# Mutating a minibinder against Streptomyces alpha-amylase

The target is alpha-amylase from Streptomyces, possibly a single domain of it.

Target sequence: MAVLTTAGAAAAAPAAGEGESAPGCVQYAATWRYTHVTNACDTAYRLTVEYTDGTAVPCRDAQPGATVTFPGYGPGGNGVLRVRLCQPPR

Starting binder: GYRKLGLLYLEITKNNETYEVYAWYYYDKDSGNEYADIIVIDENDKNIAGDKTVKIKPGKDAEKEAEKKMKETADKAIAKAIAAAEAAKAQ

A model of the two together, with the target as the first chain:
Amino acid sequence: MAVLTTAGAAAAAPAAGEGESAPGCVQYAATWRYTHVTNACDTAYRLTVEYTDGTAVPCRDAQPGATVTFPGYGPGGNGVLRVRLCQPPR
Amino acid sequence: GYRKLGLLYLEITKNNETYEVYAWYYYDKDSGNEYADIIVIDENDKNIAGDKTVKIKPGKDAEKEAEKKMKETADKAIAKAIAAAEAAKAQ
Repeated sequence: MAVLTTAGAAAAAPAAGEGESAPGCVQYAATWRYTHVTNACDTAYRLTVEYTDGTAVPCRDAQPGATVTFPGYGPGGNGVLRVRLCQPPR
Repeated sequence: GYRKLGLLYLEITKNNETYEVYAWYYYDKDSGNEYADIIVIDENDKNIAGDKTVKIKPGKDAEKEAEKKMKETADKAIAKAIAAAEAAKAQ
């Protein structure tokens, strides 16, 4: 209805819950307040975090070696499901 | 227990720096209160607002109240960060 969430640019092309999981060299540490995603790969990726409650966040670029901070899973039994690649497979 | 009501996201660009702002807002079943947890991430991946949990007005306007608190928190944190950076350059 009145959606006050301003996702970033519409460049977050794939629908929430779709797409490929990030490679294993992309690691994360999640708490209720922060999800710190570290790209330990040697390739830059566009990444997002999926939460178990179906919430989606805008995609962000993660350079090799960088840590990018996303929101945590919040209180109330939520969690981080995975870090996902944002680019569509086609 | 808690029941998550939603997540708000806002991107603010000021002084050629982009800030990513997030707010989880939720209902606390035990107290009947509603809260927003707000973070403001700068380009150095630092939360310049610190750990902010703010009480919001409960009821049907929770999303609007969370957005209000989110913007207030972000504006304050960004202004403080800019002032601190300017003070450091002047010294």

All structures here are model-generated, and every effect on binding is a prediction from scoring them, not a measurement.

## The binder's first two strands and the loop beside target Tyr34

The first candidate, L10M in strand 1, leaves predicted affinity essentially unchanged. Neither leucine nor the more flexible methionine keeps a lasting hold on the target, although the binder settles differently. The starting design remains the current lead.

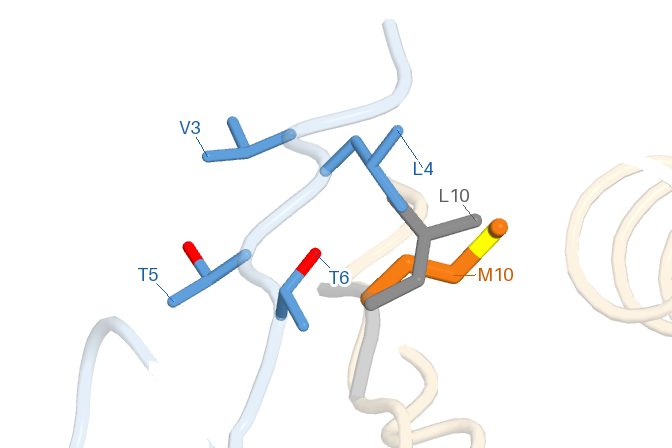
L10M near target Val3, Leu4, Thr5 and Thr6, with the old side chain gray, the new one orange and target residues blue. Here and below, any dashes link polar atoms that lie close in one sampled model; the text counts only contacts that most of the models share.

N47D, in a binder loop, performs on a par with the lead in silico. Aspartate is close to asparagine in shape and likewise lies against target Tyr34 and hydrogen-bonds to it. The binder moves, losing hydrogen bonds from its Asp51 to target Tyr34 and from its Lys52 backbone to target Arg33, at no evident cost. The mutation is not kept.

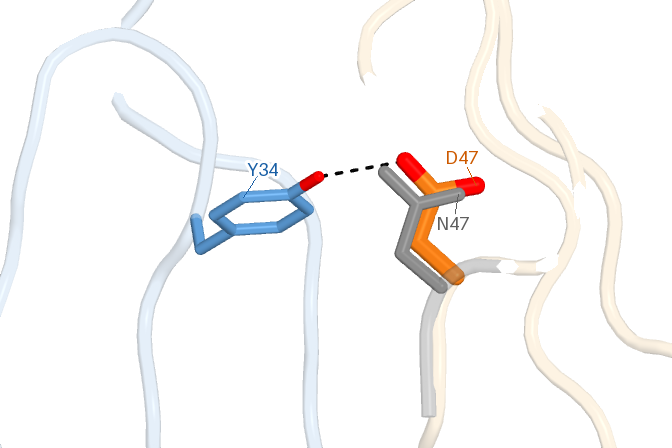
N47D beside target Tyr34.

With L7I in strand 1 and E63L in helix 1, predicted affinity decreases. Ile7 extends leucine's contact with target Thr55 to Val57 and Pro71, while position 63 stays out of the interface. However, the binder repositions and its strand 4 loses hydrogen bonds to target Arg33 and Tyr34. Added packing does not ensure a better fit, and neither mutation can be blamed alone.

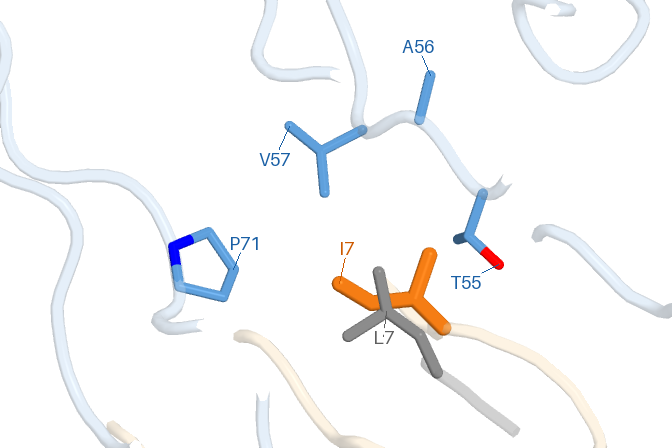
L7I with target Thr55, Ala56, Val57 and Pro71.

Y22V, in strand 2, underperforms badly in silico. The binder's Tyr22 rests against target Pro71, a favorable pairing of aromatic and proline rings. With valine, no reliable binding arrangement emerges, plausibly because the short side chain cannot replace that broad surface.

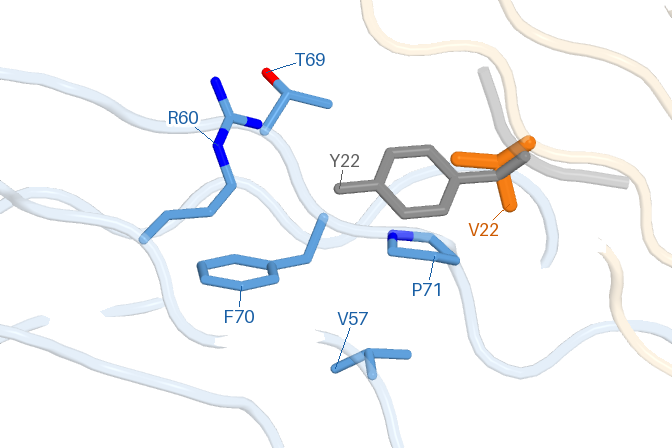
Y22V among target Val57, Arg60, Thr69, Phe70 and Pro71.

Combining N47E in the loop with D51E in strand 4 sharply decreases predicted affinity. Glu47 retains the contacts with target Tyr34 and gains a salt bridge to Arg33. Glu51, however, gives up everything aspartate had: packing and a salt bridge with target Arg33, and a hydrogen bond to Tyr34. Binder residues 52 and 53 also lose their hydrogen bonds to that arginine. The longer side chains may fit this patch poorly despite their suitable charge.

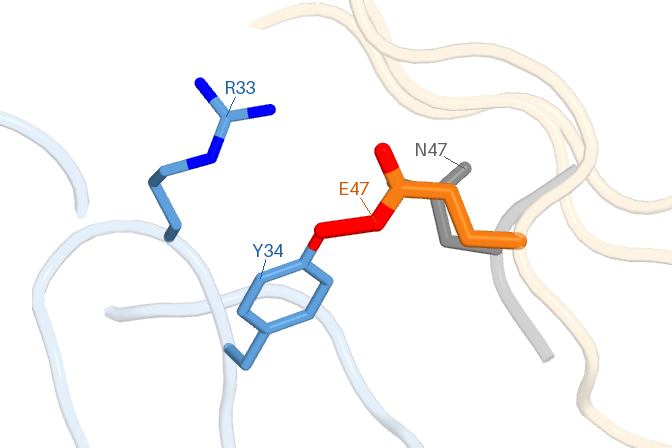
N47E beside target Arg33 and Tyr34.

For G50S in a loop and K64E in helix 1, the decrease in predicted affinity is also large. The binder's Gly50 only grazes target Tyr34, and its Lys64 makes no regular contact, yet the candidate cannot be placed with confidence. Serine might disturb a turn that needs glycine's flexibility, but the contacts do not establish a cause.

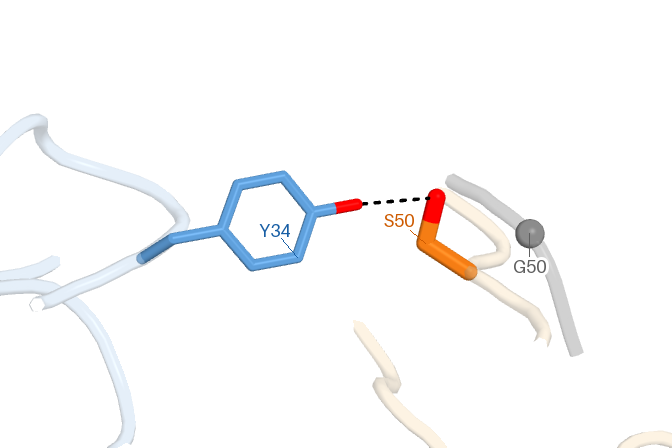
G50S near target Tyr34.

## The binder's sheet and the loop beside target Thr69

Y2N, at the start of strand 1, makes no appreciable difference to predicted affinity. Tyrosine covers target Pro75 and Gly76, while the smaller asparagine reaches only Pro75. In the adjusted complex, binder Tyr9 and Leu10 pick up contacts with the target's N-terminal segment, which may compensate. The lead keeps Tyr2.

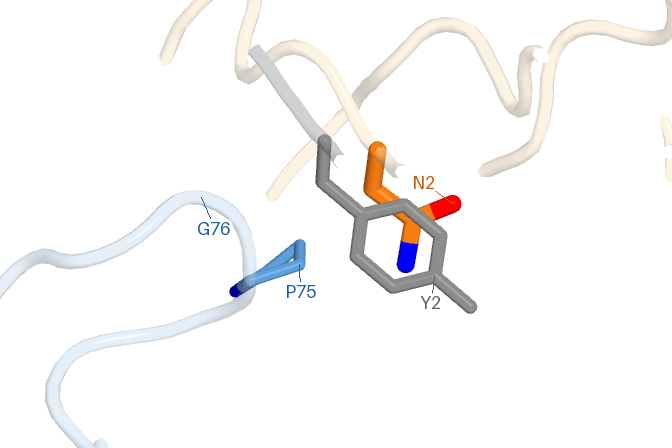
Y2N next to target Pro75 and Gly76.

The candidate carrying Y22F in strand 2 and D51T in strand 4 underperforms the lead by a wide margin in silico. Phe22 preserves the ring contact with target Pro71 and adds Pro58, but lacks tyrosine's hydroxyl. Thr51 still touches target Arg33 and hydrogen-bonds to Tyr34, but cannot form the salt bridge, and binder residues 52 and 53 lose their hydrogen bonds to Arg33. Either mutation could be responsible.

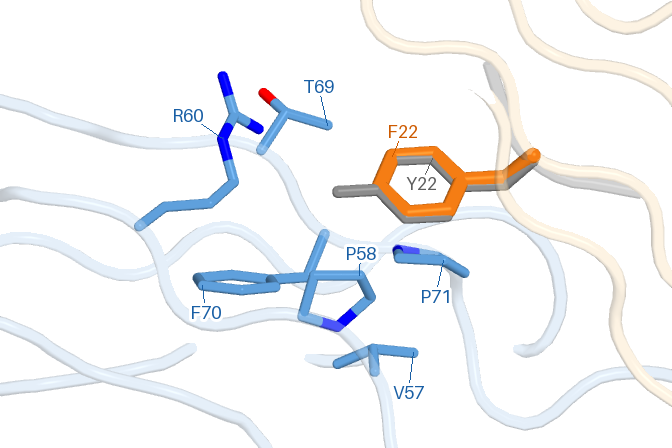
Y22F with target Val57, Pro58, Arg60 and Pro71.

Two loop mutations, D45L and N47M, together send predicted affinity steeply down. The binder's Asp45 hydrogen-bonds to both the backbone and side chain of target Thr69, and its Asn47 to target Tyr34. The hydrophobic replacements are ill suited to those bonds, which may be why no dependable complex is found.

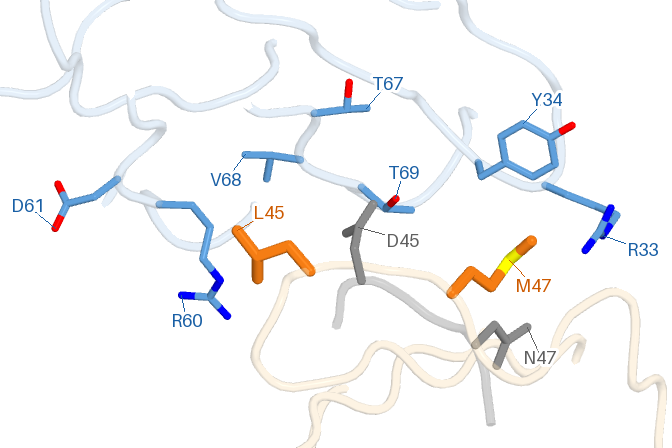
D45L and N47M with target Arg33, Tyr34, Arg60, Thr67, Val68 and Thr69.

When K14R in strand 1 accompanies D45N in the loop, predicted affinity increases. Position 14 has no persistent target contact with either side chain. Asn45 stays against target Val68 and hydrogen-bonds to Arg60 and the backbones of Thr67 and Thr69, while its own backbone also bonds to Thr69. An amide can donate as well as accept hydrogen bonds, so D45N is the likelier contributor, though it is not tested alone. Both mutations enter the current lead.

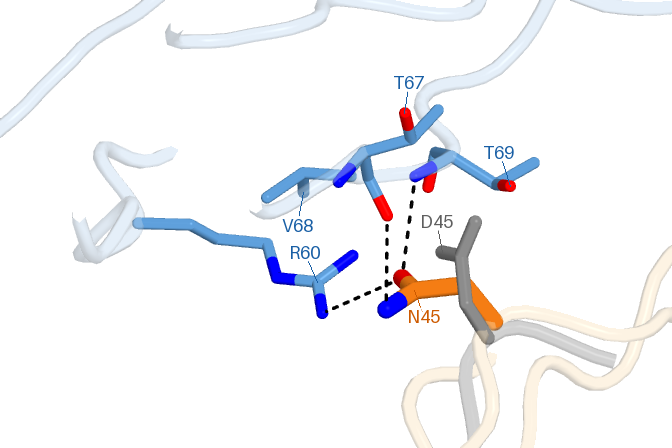
D45N with target Arg60, Thr67, Val68 and Thr69.

L7S in strand 1, paired with N45T in the loop, heavily underperforms this lead in silico. The model finds no convincing placement for the candidate. Serine removes the hydrophobic surface that binder Leu7 sets against target Thr55, and threonine may be too short to reproduce the hydrogen bonds of Asn45. Their effects cannot be separated.

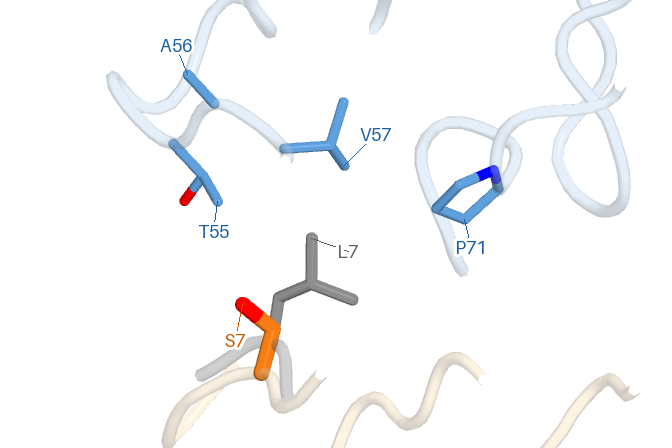
L7S, overlaid on the earlier design's pose, near target Thr55, Ala56, Val57 and Pro71.

Y22K, back in strand 2, produces a large decrease in predicted affinity. As with valine, the binding arrangement is uncertain. Lysine has length but no flat ring to lay against target Pro71, and its positive charge could be unwelcome near target Arg60.

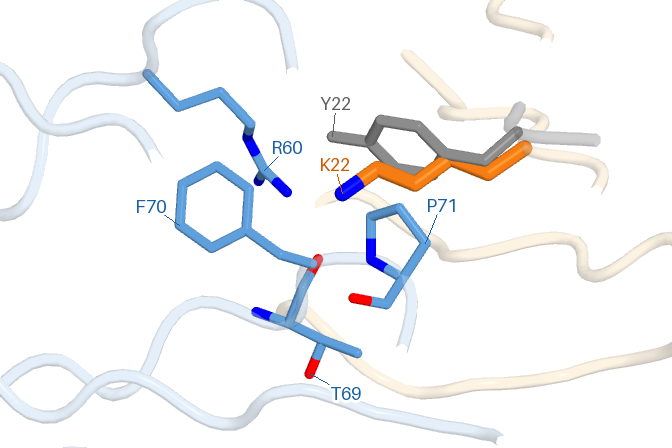
Y22K, overlaid on the earlier design's pose, near target Arg60, Thr69, Phe70 and Pro71.

## Binder strands 2 and 4, facing the target's arginines

E20H in strand 2 and K52V in strand 4 jointly outperform the lead in silico. The binder's Glu20 only skims target Arg60, whereas His20 lies against it, as suits a ring beside arginine's flat guanidinium group. Val52 brushes target Arg33, where lysine made no sustained contact. Valine also favors strands and removes a positive charge near that arginine. Either mutation may help, and both are carried forward.

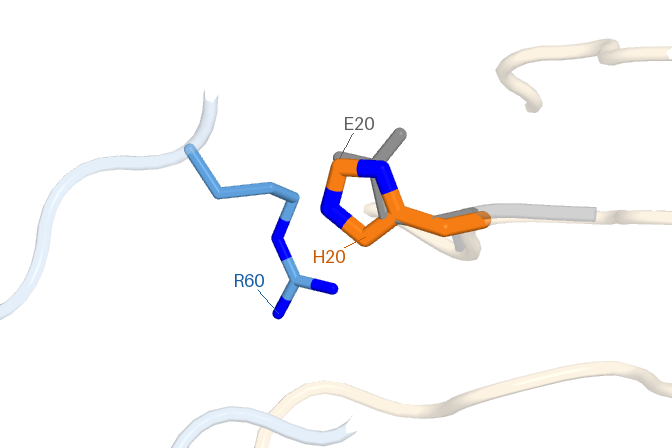
E20H beside target Arg60, with the old binder overlaid on the new pose.

With D51Y alone, in strand 4, predicted affinity increases again. The binder's Asp51 has a salt bridge with target Arg33. Tyrosine gives this up but spreads across both Arg33 and Trp32, suggesting that broad aromatic contact is worth more here than the charge pair. Meanwhile, binder Leu7 leaves target Thr55 and Val57 for a backbone pairing with Ala13. This candidate becomes the current lead.

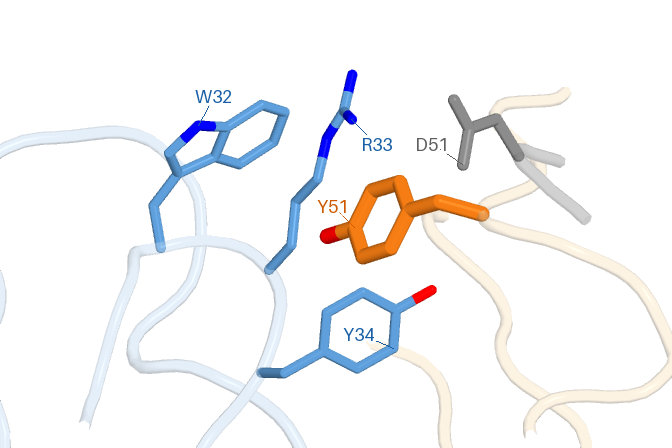
D51Y with target Trp32, Arg33 and Tyr34.

W24Y in strand 2, together with the reversion Y51D, underperforms in silico. The binder's Trp24 contacts target Tyr51, Tyr73 and Gly74 and hydrogen-bonds to the Gly72 backbone. The smaller Tyr24 bonds to the Tyr73 backbone instead and trades target Tyr51 for Pro75. Binder Asp51 regains its salt bridge but loses target Trp32. Undoing the previous gain could explain the result, so the effect of W24Y remains unclear. Both mutations are dropped.

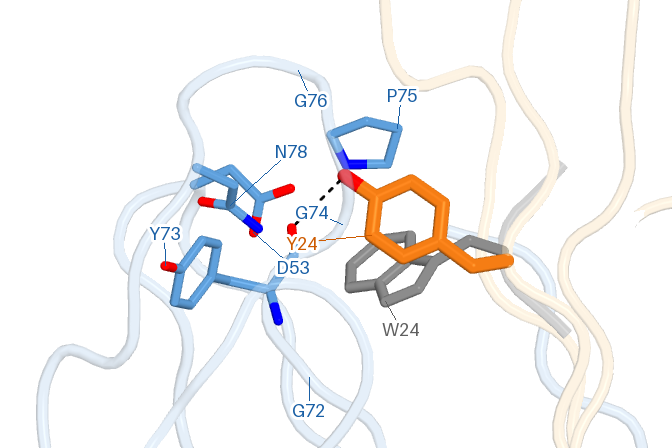
W24Y beside target Gly72, Tyr73, Gly74 and Pro75.

## Binder helix 1, strand 1 and position 45

Introducing M70Y into helix 1 decreases predicted affinity. The binder's Met70 nestles against target Ala10, a contact that tyrosine does not maintain, and binder Leu7 also loses its pairing with target Ala13. A flexible methionine may accommodate this alanine-rich segment better than a bulky ring.

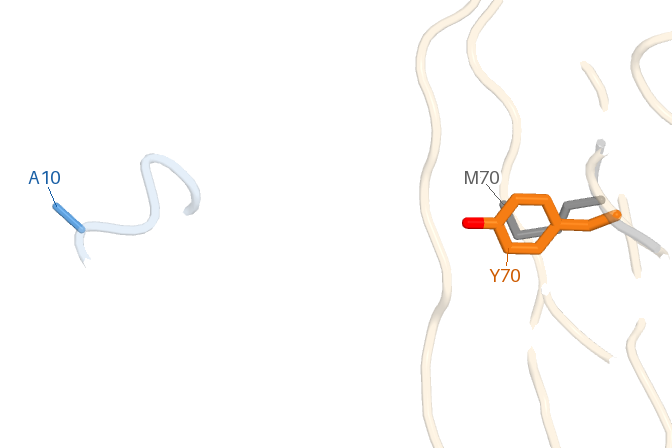
M70Y near target Ala10.

The pair Y9H in strand 1 and N45L in the loop underperforms severely in silico. His9 still meets target Pro58 but lacks the backbone pairing that Tyr9 makes with target Ala11. Leu45 touches target Thr67 and keeps the bond from its own backbone to Thr69, but cannot reproduce asparagine's hydrogen bonds to Arg60 and the target backbone. That loss is a plausible cause, although Y9H may contribute.

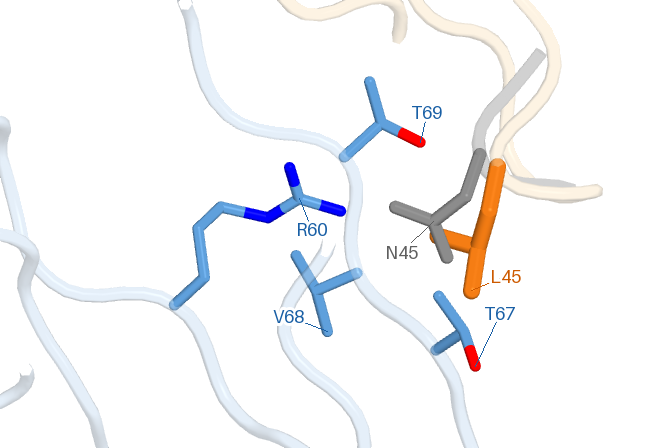
N45L with target Arg60, Thr67, Val68 and Thr69.

L8Y, in strand 1, holds predicted affinity about level. Leucine lightly touches target Ala11 and Ala12, and tyrosine is just as loosely associated with Thr5 and Thr6. Binder Leu7 and Tyr9 lose their backbone pairings, while Leu7 and Trp24 gain contact with target Thr55. The target's N-terminal segment thus appears to offer an exchangeable set of contacts. The lead keeps Leu8.

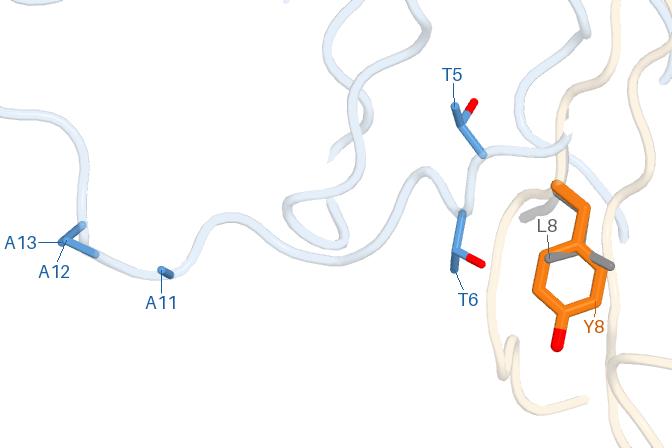
L8Y near target Thr5, Thr6, Ala11, Ala12 and Ala13.

## What the target favors

The best design carries K14R, E20H, D45N, D51Y and K52V. It far outperforms the starting binder in silico, and its interface is modeled with confidence.

Final binder: GYRKLGLLYLEITRNNETYHVYAWYYYDKDSGNEYADIIVIDENNKNIAGYVTVKIKPGKDAEKEAEKKMKETADKAIAKAIAAAEAAKAQ

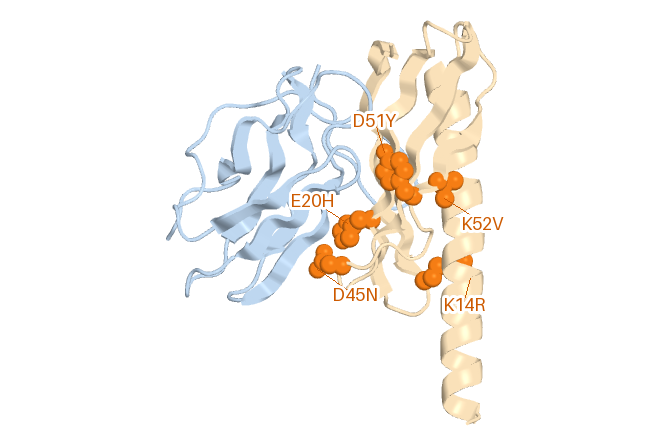
The whole final complex, with the target pale blue, the binder pale orange and side chains that differ from the start as orange spheres.

The predictions favor aromatic side chains across the binder's sheet. Tyr22 lies against target Val57 and Pro71 and, in the final complex, hydrogen-bonds to Arg60. Binder Tyr51 covers target Trp32 and Arg33 and is preferred to aspartate in a direct comparison. Binder His20 against target Arg60 and Trp24 against the target's Gly72–Gly74 loop fit this pattern, though neither is tested alone. Binder Ile39 and Ile41, never mutated, add hydrophobic contact with target Tyr34, Pro71 and Thr69.

In the binder's loop, the predictions favor compact polar residues: asparagine at 45 for target Arg60 and the Thr67–Thr69 backbone, and asparagine or aspartate at 47 for target Tyr34. In the helix, methionine at 70 suits target Ala10, while binder positions 2, 8 and 10 tolerate the substitutions tried.

The clearest mutations to avoid are valine or lysine at binder position 22 and tyrosine at 70. Hydrophobic residues at 45 and 47, longer acids at 47 and 51, and replacements for Leu7 or Gly50 also look unfavorable, though that evidence comes only from paired mutations.